# Substitutions in a minibinder against a Caudoviricetes DUF3102 protein

The target was a DUF3102 domain-containing protein from Caudoviricetes.

Target sequence: MNEIATNDFDYSLLDAKTKEFLEERANIIYGIQSKSAYEIGKQLAKAQKELSTRGYGCFEEWYRSLGFKTTKAYEYINHFKFVSSQNEETKINFFESLPKTLQAQVSKPSANPEVNQAVFDGDITTHKEYKEIIALEKKSD

Starting binder sequence: HLSKKEKKELKKEKLEILKKAQKKLAESVQKLNNAMEKFKKKYKDDPNSKSFKEEQEKLDEKWDSLEEKDDTIEELIKKVLKEQ

Computed backbone of the complex, before any changes:
Amino acid sequence: MNEIATNDFDYSLLDAKTKEFLEERANIIYGIQSKSAYEIGKQLAKAQKELSTRGYGCFEEWYRSLGFKTTKAYEYINHFKFVSSQNEETKINFFESLPKTLQAQVSKPSANPEVNQAVFDGDITTHKEYKEIIALEKKSD
Amino acid sequence: HLSKKEKKELKKEKLEILKKAQKKLAESVQKLNNAMEKFKKKYKDDPNSKSFKEEQEKLDEKWDSLEEKDDTIEELIKKVLKEQ
Repeated sequence: MNEIATNDFDYSLLDAKTKEFLEERANIIYGIQSKSAYEIGKQLAKAQKELSTRGYGCFEEWYRSLGFKTTKAYEYINHFKFVSSQNEETKINFFESLPKTLQAQVSKPSANPEVNQAVFDGDITTHKEYKEIIALEKKSD
Repeated sequence: HLSKKEKKELKKEKLEILKKAQKKLAESVQKLNNAMEKFKKKYKDDPNSKSFKEEQEKLDEKWDSLEEKDDTIEELIKKVLKEQ
């Protein structure tokens, strides 16, 4: 089941004060989700290292017993590694306020750092916009 | 005409096939994630060259394909678990 695209909510129907209030609630929620994802990714990374010598499939059987499908397990690991590689608190805080699906794109090891910079500059705010920019970069060749 | 025992054995066989597919998928995802890490190191100083964009496209297409497979296998396992 595909996750419904988040955050194309039309705030233009609301007054500025209500919009600001709701945006703060969303940022706090994204921060909680991101902190949780970081800690989950940390534990998954520790388990992966511990089980690396136990033969093929042991790590997979373990995280599946906890309810993780494979691509989600690696998304969490990548999230943890991305945040761990950042040195600027303001950049980490901004990343943690992004929608979950956008966090997943930015934290991929293969992510284009210049496209990621557009996210950090506020020019890309949704997963849909991110995918559209990647598609345009592909066609420019 | 399948007995209750035979239906239970068929369900078990279907789950074994799907779990085997999950293990093969897990190997593919691990290899892809390792390839993405190597890609990152290879291009850290040249992130917008033609070869960067071509390799990134292949990696992203492969990831999306594996994610669809992961979802599909998960749904099939859930369906088989509901079977009587």

Binding was never measured, and every structure and outcome described here came from computational prediction.

## Variant 1: Q22->I + K24->E + F52->N + E57->Q

Together, these substitutions in the binder were predicted to be harmless. In helix 1, I22 kept the contact with target R64 and added target E60, while position 24 stayed off the interface. In helix 2, N52 gave up the phenylalanine's packing against target N112 and P113, whereas Q57 reached target I134 as well as K138. Gains and losses may have cancelled. The starting design remained the incumbent, the best design so far and the basis of the next variant.

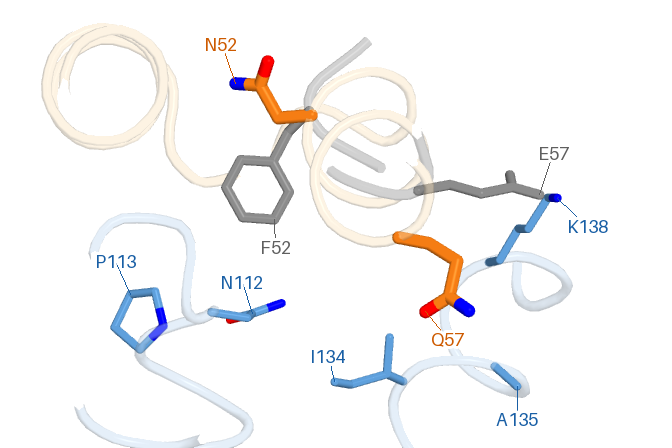
E57->Q and F52->N near target N112, P113, I134 and K138, with old side chains in gray, new ones in orange and target residues in blue. Dashes in these pictures mark polar contacts in a single prediction; the text follows the consensus of the predictions, so the two can differ.

## Variant 2: F39->H

With F39->H, the design was predicted to bind more weakly. The phenylalanine in helix 1 had rested against S110 in a target loop, but histidine only grazed it. The smaller, more polar ring probably filled this space less well in an otherwise unchanged binder. F39 was retained.

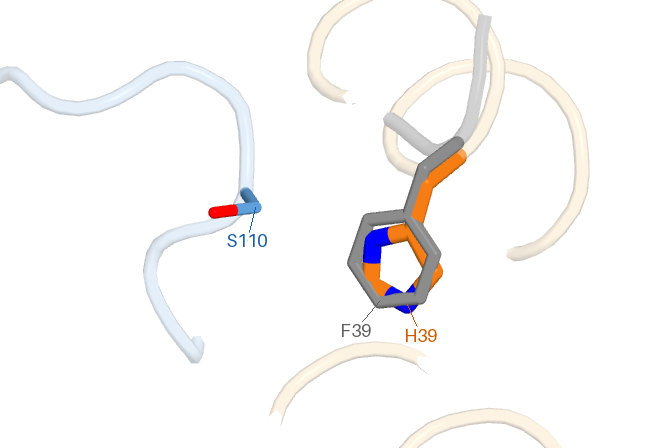
F39->H beside target S110.

## Variant 3: N33->W

N33->W left predicted binding about the same. The asparagine in helix 1 had touched target Y74 and hydrogen-bonded to target N78. Tryptophan preserved both interactions and also reached target Q48, I77, K81 and P109. There was evidently room for a large ring, but the wider contact brought no clear benefit, and it was not adopted.

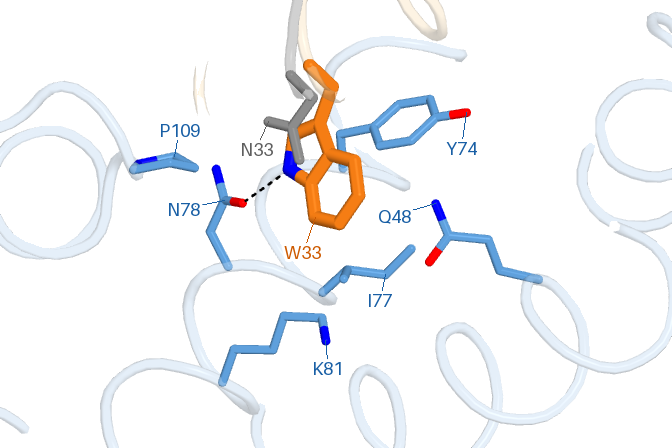
N33->W among target Q48, Y74, I77, N78, K81 and P109.

## Variant 4: Q22->D + N33->L + N48->R + K50->H

This combination was predicted to destabilize the complex severely and was discarded. The binder could not be placed reliably, so its new contacts were unknown. Previously, binder Q22 had lain against target R64, binder K50 had skimmed target D141, and binder N33 and N48 had hydrogen-bonded to target N78 and E114, respectively. Leucine cannot make the side-chain hydrogen bond that asparagine and tryptophan shared at position 33, although any of the substitutions might have contributed.

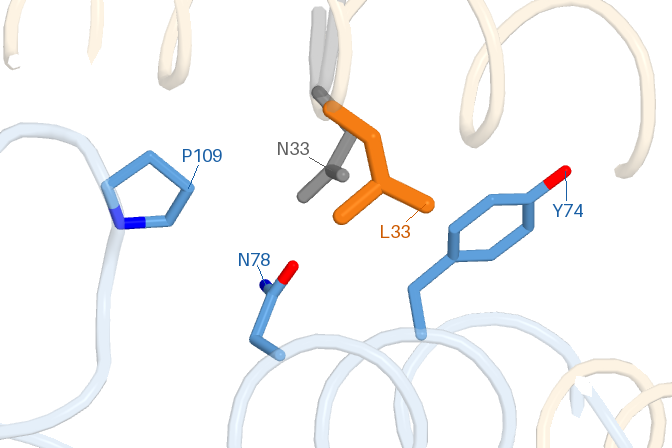
N33->L, superimposed on the incumbent's pose, near target Y74, N78 and P109.

## Variant 5: A26->S + K40->A + D60->S + D71->N

Much weaker binding was predicted for this set, which was also dropped. In the incumbent, A26 and K40 of helix 1 met target E60 and P109, while D60 and D71 of helix 2 formed salt bridges with target K108 and K69. Removing acidic groups opposite these lysines was a plausible cause, but the variant gave no dependable binding geometry against which to check that idea.

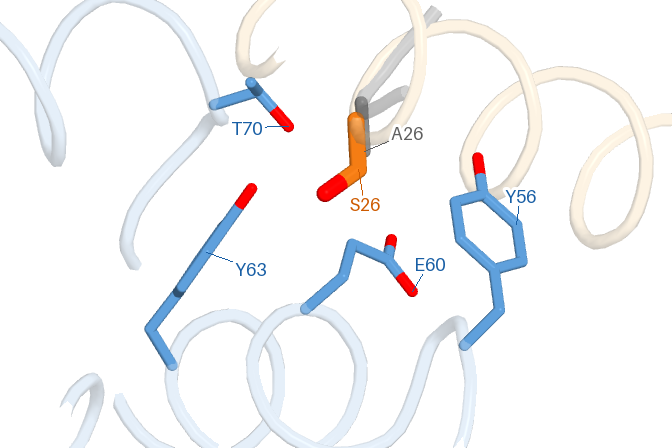
A26->S, overlaid on the incumbent's pose, near target Y56, E60, Y63 and T70.

## Variant 6: E27->K + F39->H + N48->H + Q56->A

The predicted net effect of these substitutions was neutral, and the incumbent stood. Binder K27 still leaned on target Y56 despite the charge reversal, and H48 in the binder's loop kept the hydrogen bond to target E114. Binder A56 lost the bond to the backbone of target S110.

Unlike in variant 2, H39 stayed against target S110, and binder K53 and D60 gained salt bridges to target E114 and K131. The cost of F39->H thus seemed to depend on, or be offset by, the accompanying changes.

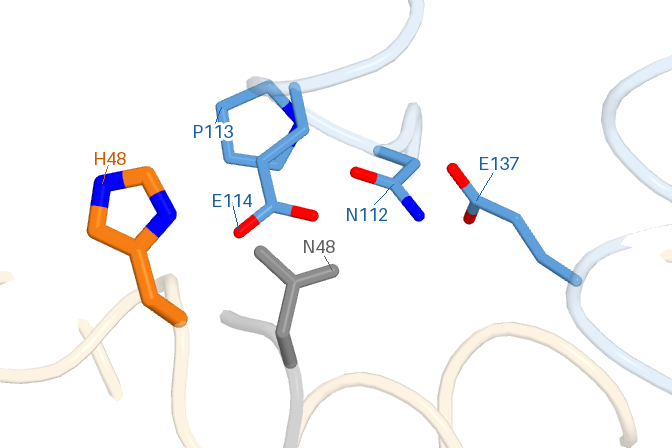
N48->H near target N112, P113, E114 and E137.

## Variant 7: E57->I

E57->I was predicted to strengthen binding. Both side chains lay against target K138 from helix 2, and the glutamate had made no steady salt bridge there. A lysine offers a hydrocarbon stem as well as a charge, and isoleucine may have suited that stem better.

Elsewhere, binder D60 gained a salt bridge with target K131, while binder Q56 and D60 lost their hydrogen bonds to target S110. Similar shifts had brought no net gain in variant 6, so they were an unlikely explanation on their own. This variant became the incumbent.

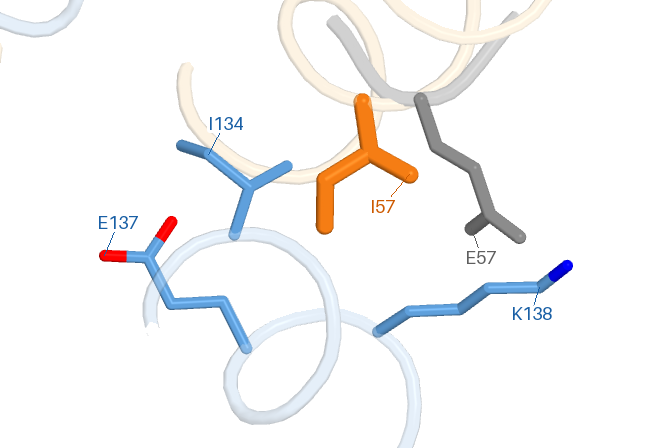
E57->I beside target I134, E137 and K138.

## Variant 8: L10->I

The prediction for L10->I was that it would be harmless. Neither isomer made lasting contact with the target from this early part of helix 1, which probably explained the indifference. L10 stayed.

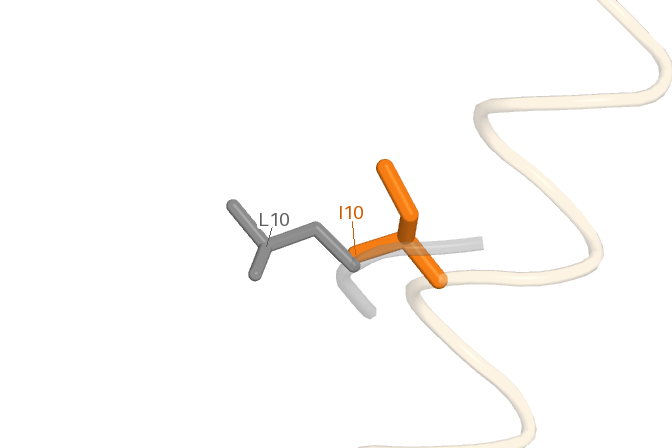
L10->I, with no target residue near enough to be drawn.

## Variant 9: F39->E + I57->K + E67->Q + E74->K

These substitutions were predicted to be very harmful, leaving no trustworthy arrangement of the complex. Binder F39 had contacted target S110, and binder E67 had touched target T71 near the like-charged target E75. The new lysines occupied positions that had faced target K138 and, more loosely, K69. Charge repulsion and loss of the aromatic ring could each have outweighed any relief from neutralizing E67, but their effects were not separated. None was kept.

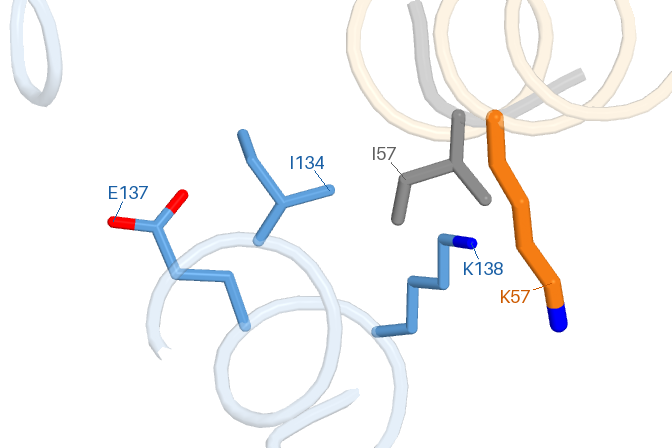
I57->K near target I134, E137 and K138.

## Variant 10: D70->H

On its own, D70->H was predicted to weaken binding greatly. This aspartate in helix 2 had formed a salt bridge with target R64 and hydrogen bonds to the backbone of target T70 and T71 and to the T71 side chain. Histidine kept only a contact with target K69, and binder Q30 also came away from target Y74.

A compact carboxylate can accept several hydrogen bonds while pairing with a positive charge, which the bulkier, mostly neutral ring apparently could not reproduce. D70 was retained.

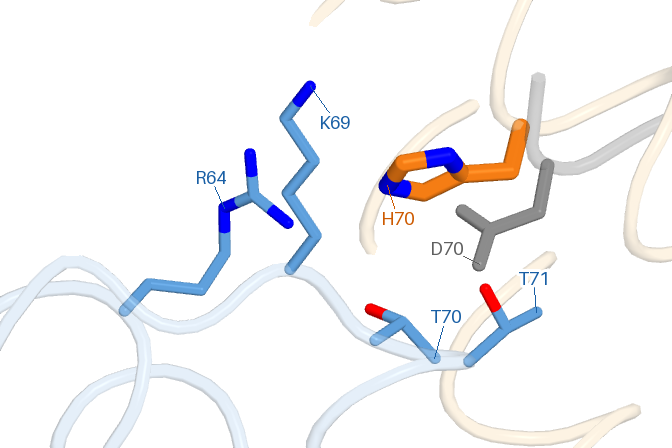
D70->H among target R64, K69, T70 and T71.

## Variant 11: L66->K

A large destabilization of the complex was predicted for L66->K, and it was rejected. The leucine in helix 2 had only brushed target T71, and the variant had no reliable placement, so direct contacts did not explain the result. Leucine may have supported the packing between the binder's helices, a role poorly suited to a charged side chain.

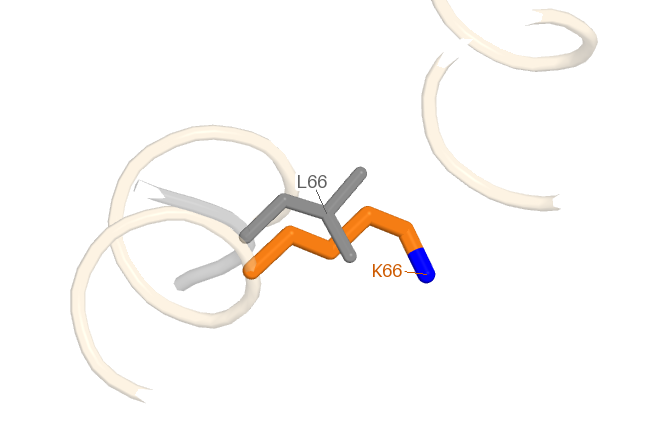
L66->K, superimposed on the incumbent's pose, with no target residue close enough to appear.

## Variant 12: Q22->H + F39->H + L66->P + D71->F

This variant was predicted to bind far more weakly, and the incumbent was unchanged. Its position on the target was uncertain, but several causes were conceivable. Proline at 66 could have disrupted helix 2, phenylalanine at 71 could not keep the salt bridge to target K69, and F39->H had already been unfavorable alone. The effect of placing H22 opposite target R64 remained unknown.

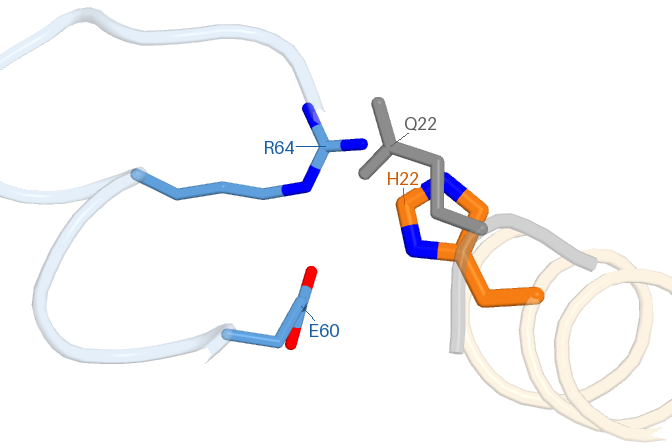
Q22->H, overlaid on the incumbent's pose, near target E60 and R64.

## Variant 13: Q30->H

Q30->H made little difference to predicted binding. The glutamine in helix 1 had rested on target Y74, whereas histidine hydrogen-bonded to that tyrosine and settled against target Y56. The exchange appeared roughly even, and the incumbent kept Q30.

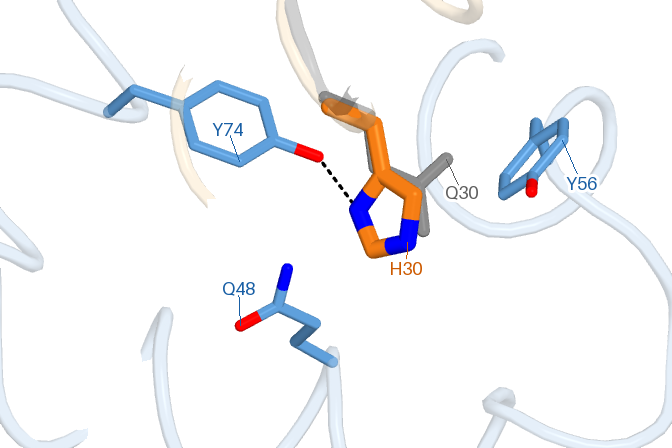
Q30->H near target Q48, Y56 and Y74.

## Variant 14: K19->R + Q30->H + D45->K + K62->Q

This group was predicted to stabilize the complex. In helix 1, K19 had made no lasting target contact, but R19 formed a salt bridge with target E60, despite lying near the positive target R64. H30 repeated its interactions with target Y56 and Y74. Binder A26 gained packing and a backbone hydrogen bond with target Y56, and binder Y43 met target P113, while binder F52 lost touch with target N112. Positions 45, in the loop, and 62, in helix 2, stayed off the interface.

Because Q30->H alone had been neutral, the gain presumably needed at least one of its companions. R19 was a reasonable candidate but was never tested alone. All four substitutions passed into the new incumbent.

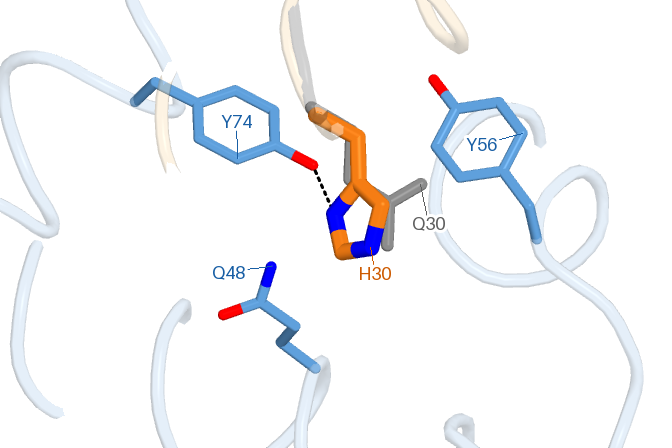
Q30->H in the combined variant, with target Q48, Y56 and Y74.

## Variant 15: Y43->L

Y43->L was predicted to be harmless. Leucine preserved the contact from helix 1 to target P113, suggesting that an aliphatic side chain could cover the proline about as well as an aromatic one. Binder A26 lost its interactions with target Y56 at no evident cost. The incumbent kept Y43.

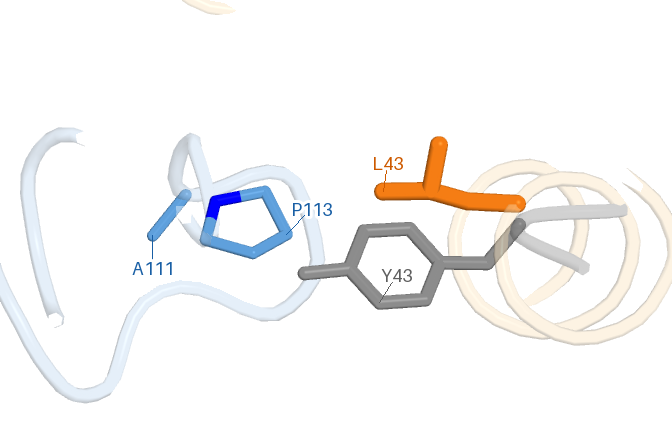
Y43->L beside target A111 and P113.

## Variant 16: E74->D

Predicted binding was essentially unchanged by E74->D. The shorter side chain in helix 2 still touched target K69 and carried the same charge, which probably sufficed. Binder A26 again parted from target Y56, and binder D70 lost its packing against target K69, so these contacts seemed dispensable. The substitution was not carried forward.

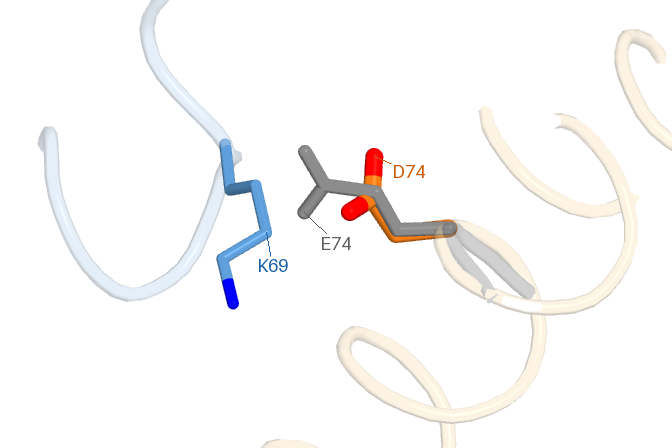
E74->D beside target K69.

## The resulting design: K19->R + Q30->H + D45->K + E57->I + K62->Q

Variant 14 was the best overall and was predicted to bind much more tightly than the starting design, with a confidently modelled interface.

Final binder sequence: HLSKKEKKELKKEKLEILRKAQKKLAESVHKLNNAMEKFKKKYKKDPNSKSFKEEQIKLDEQWDSLEEKDDTIEELIKKVLKEQ

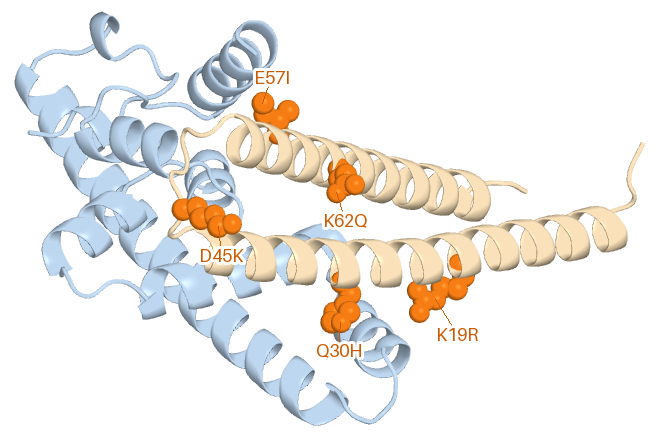
The whole final complex, with the target in pale blue, the binder in pale orange and side chains that differ from the start as orange spheres.

## What the predictions favored

On helix 2, the predictions favored acidic side chains opposite the target's basic ones. The clearest case was binder D70, which engaged target R64, T70 and T71. Binder D60, E61, D64 and D71 paired with target lysines, although none was tested alone. Position 57 was an exception, where isoleucine was preferred to glutamate against target K138.

On helix 1, the favored design placed phenylalanine at 39 against target S110, a hydrogen-bonding side chain at 33 beside target N78, and nonpolar V29 and M36 against target Y74 and P109. R19 and H30, facing target E60 and the Y56 and Y74 rings, were favored only as part of a group. Tryptophan at 33, leucine at 43 and, on helix 2, aspartate at 74 were tolerated without benefit.

The predictions argued against histidine at binder position 70, lysine at 66 and an unaccompanied histidine at 39. Less directly, the combined variants cautioned against proline in helix 2 and against removing its salt-bridging acids or setting positive charges opposite the target's lysines.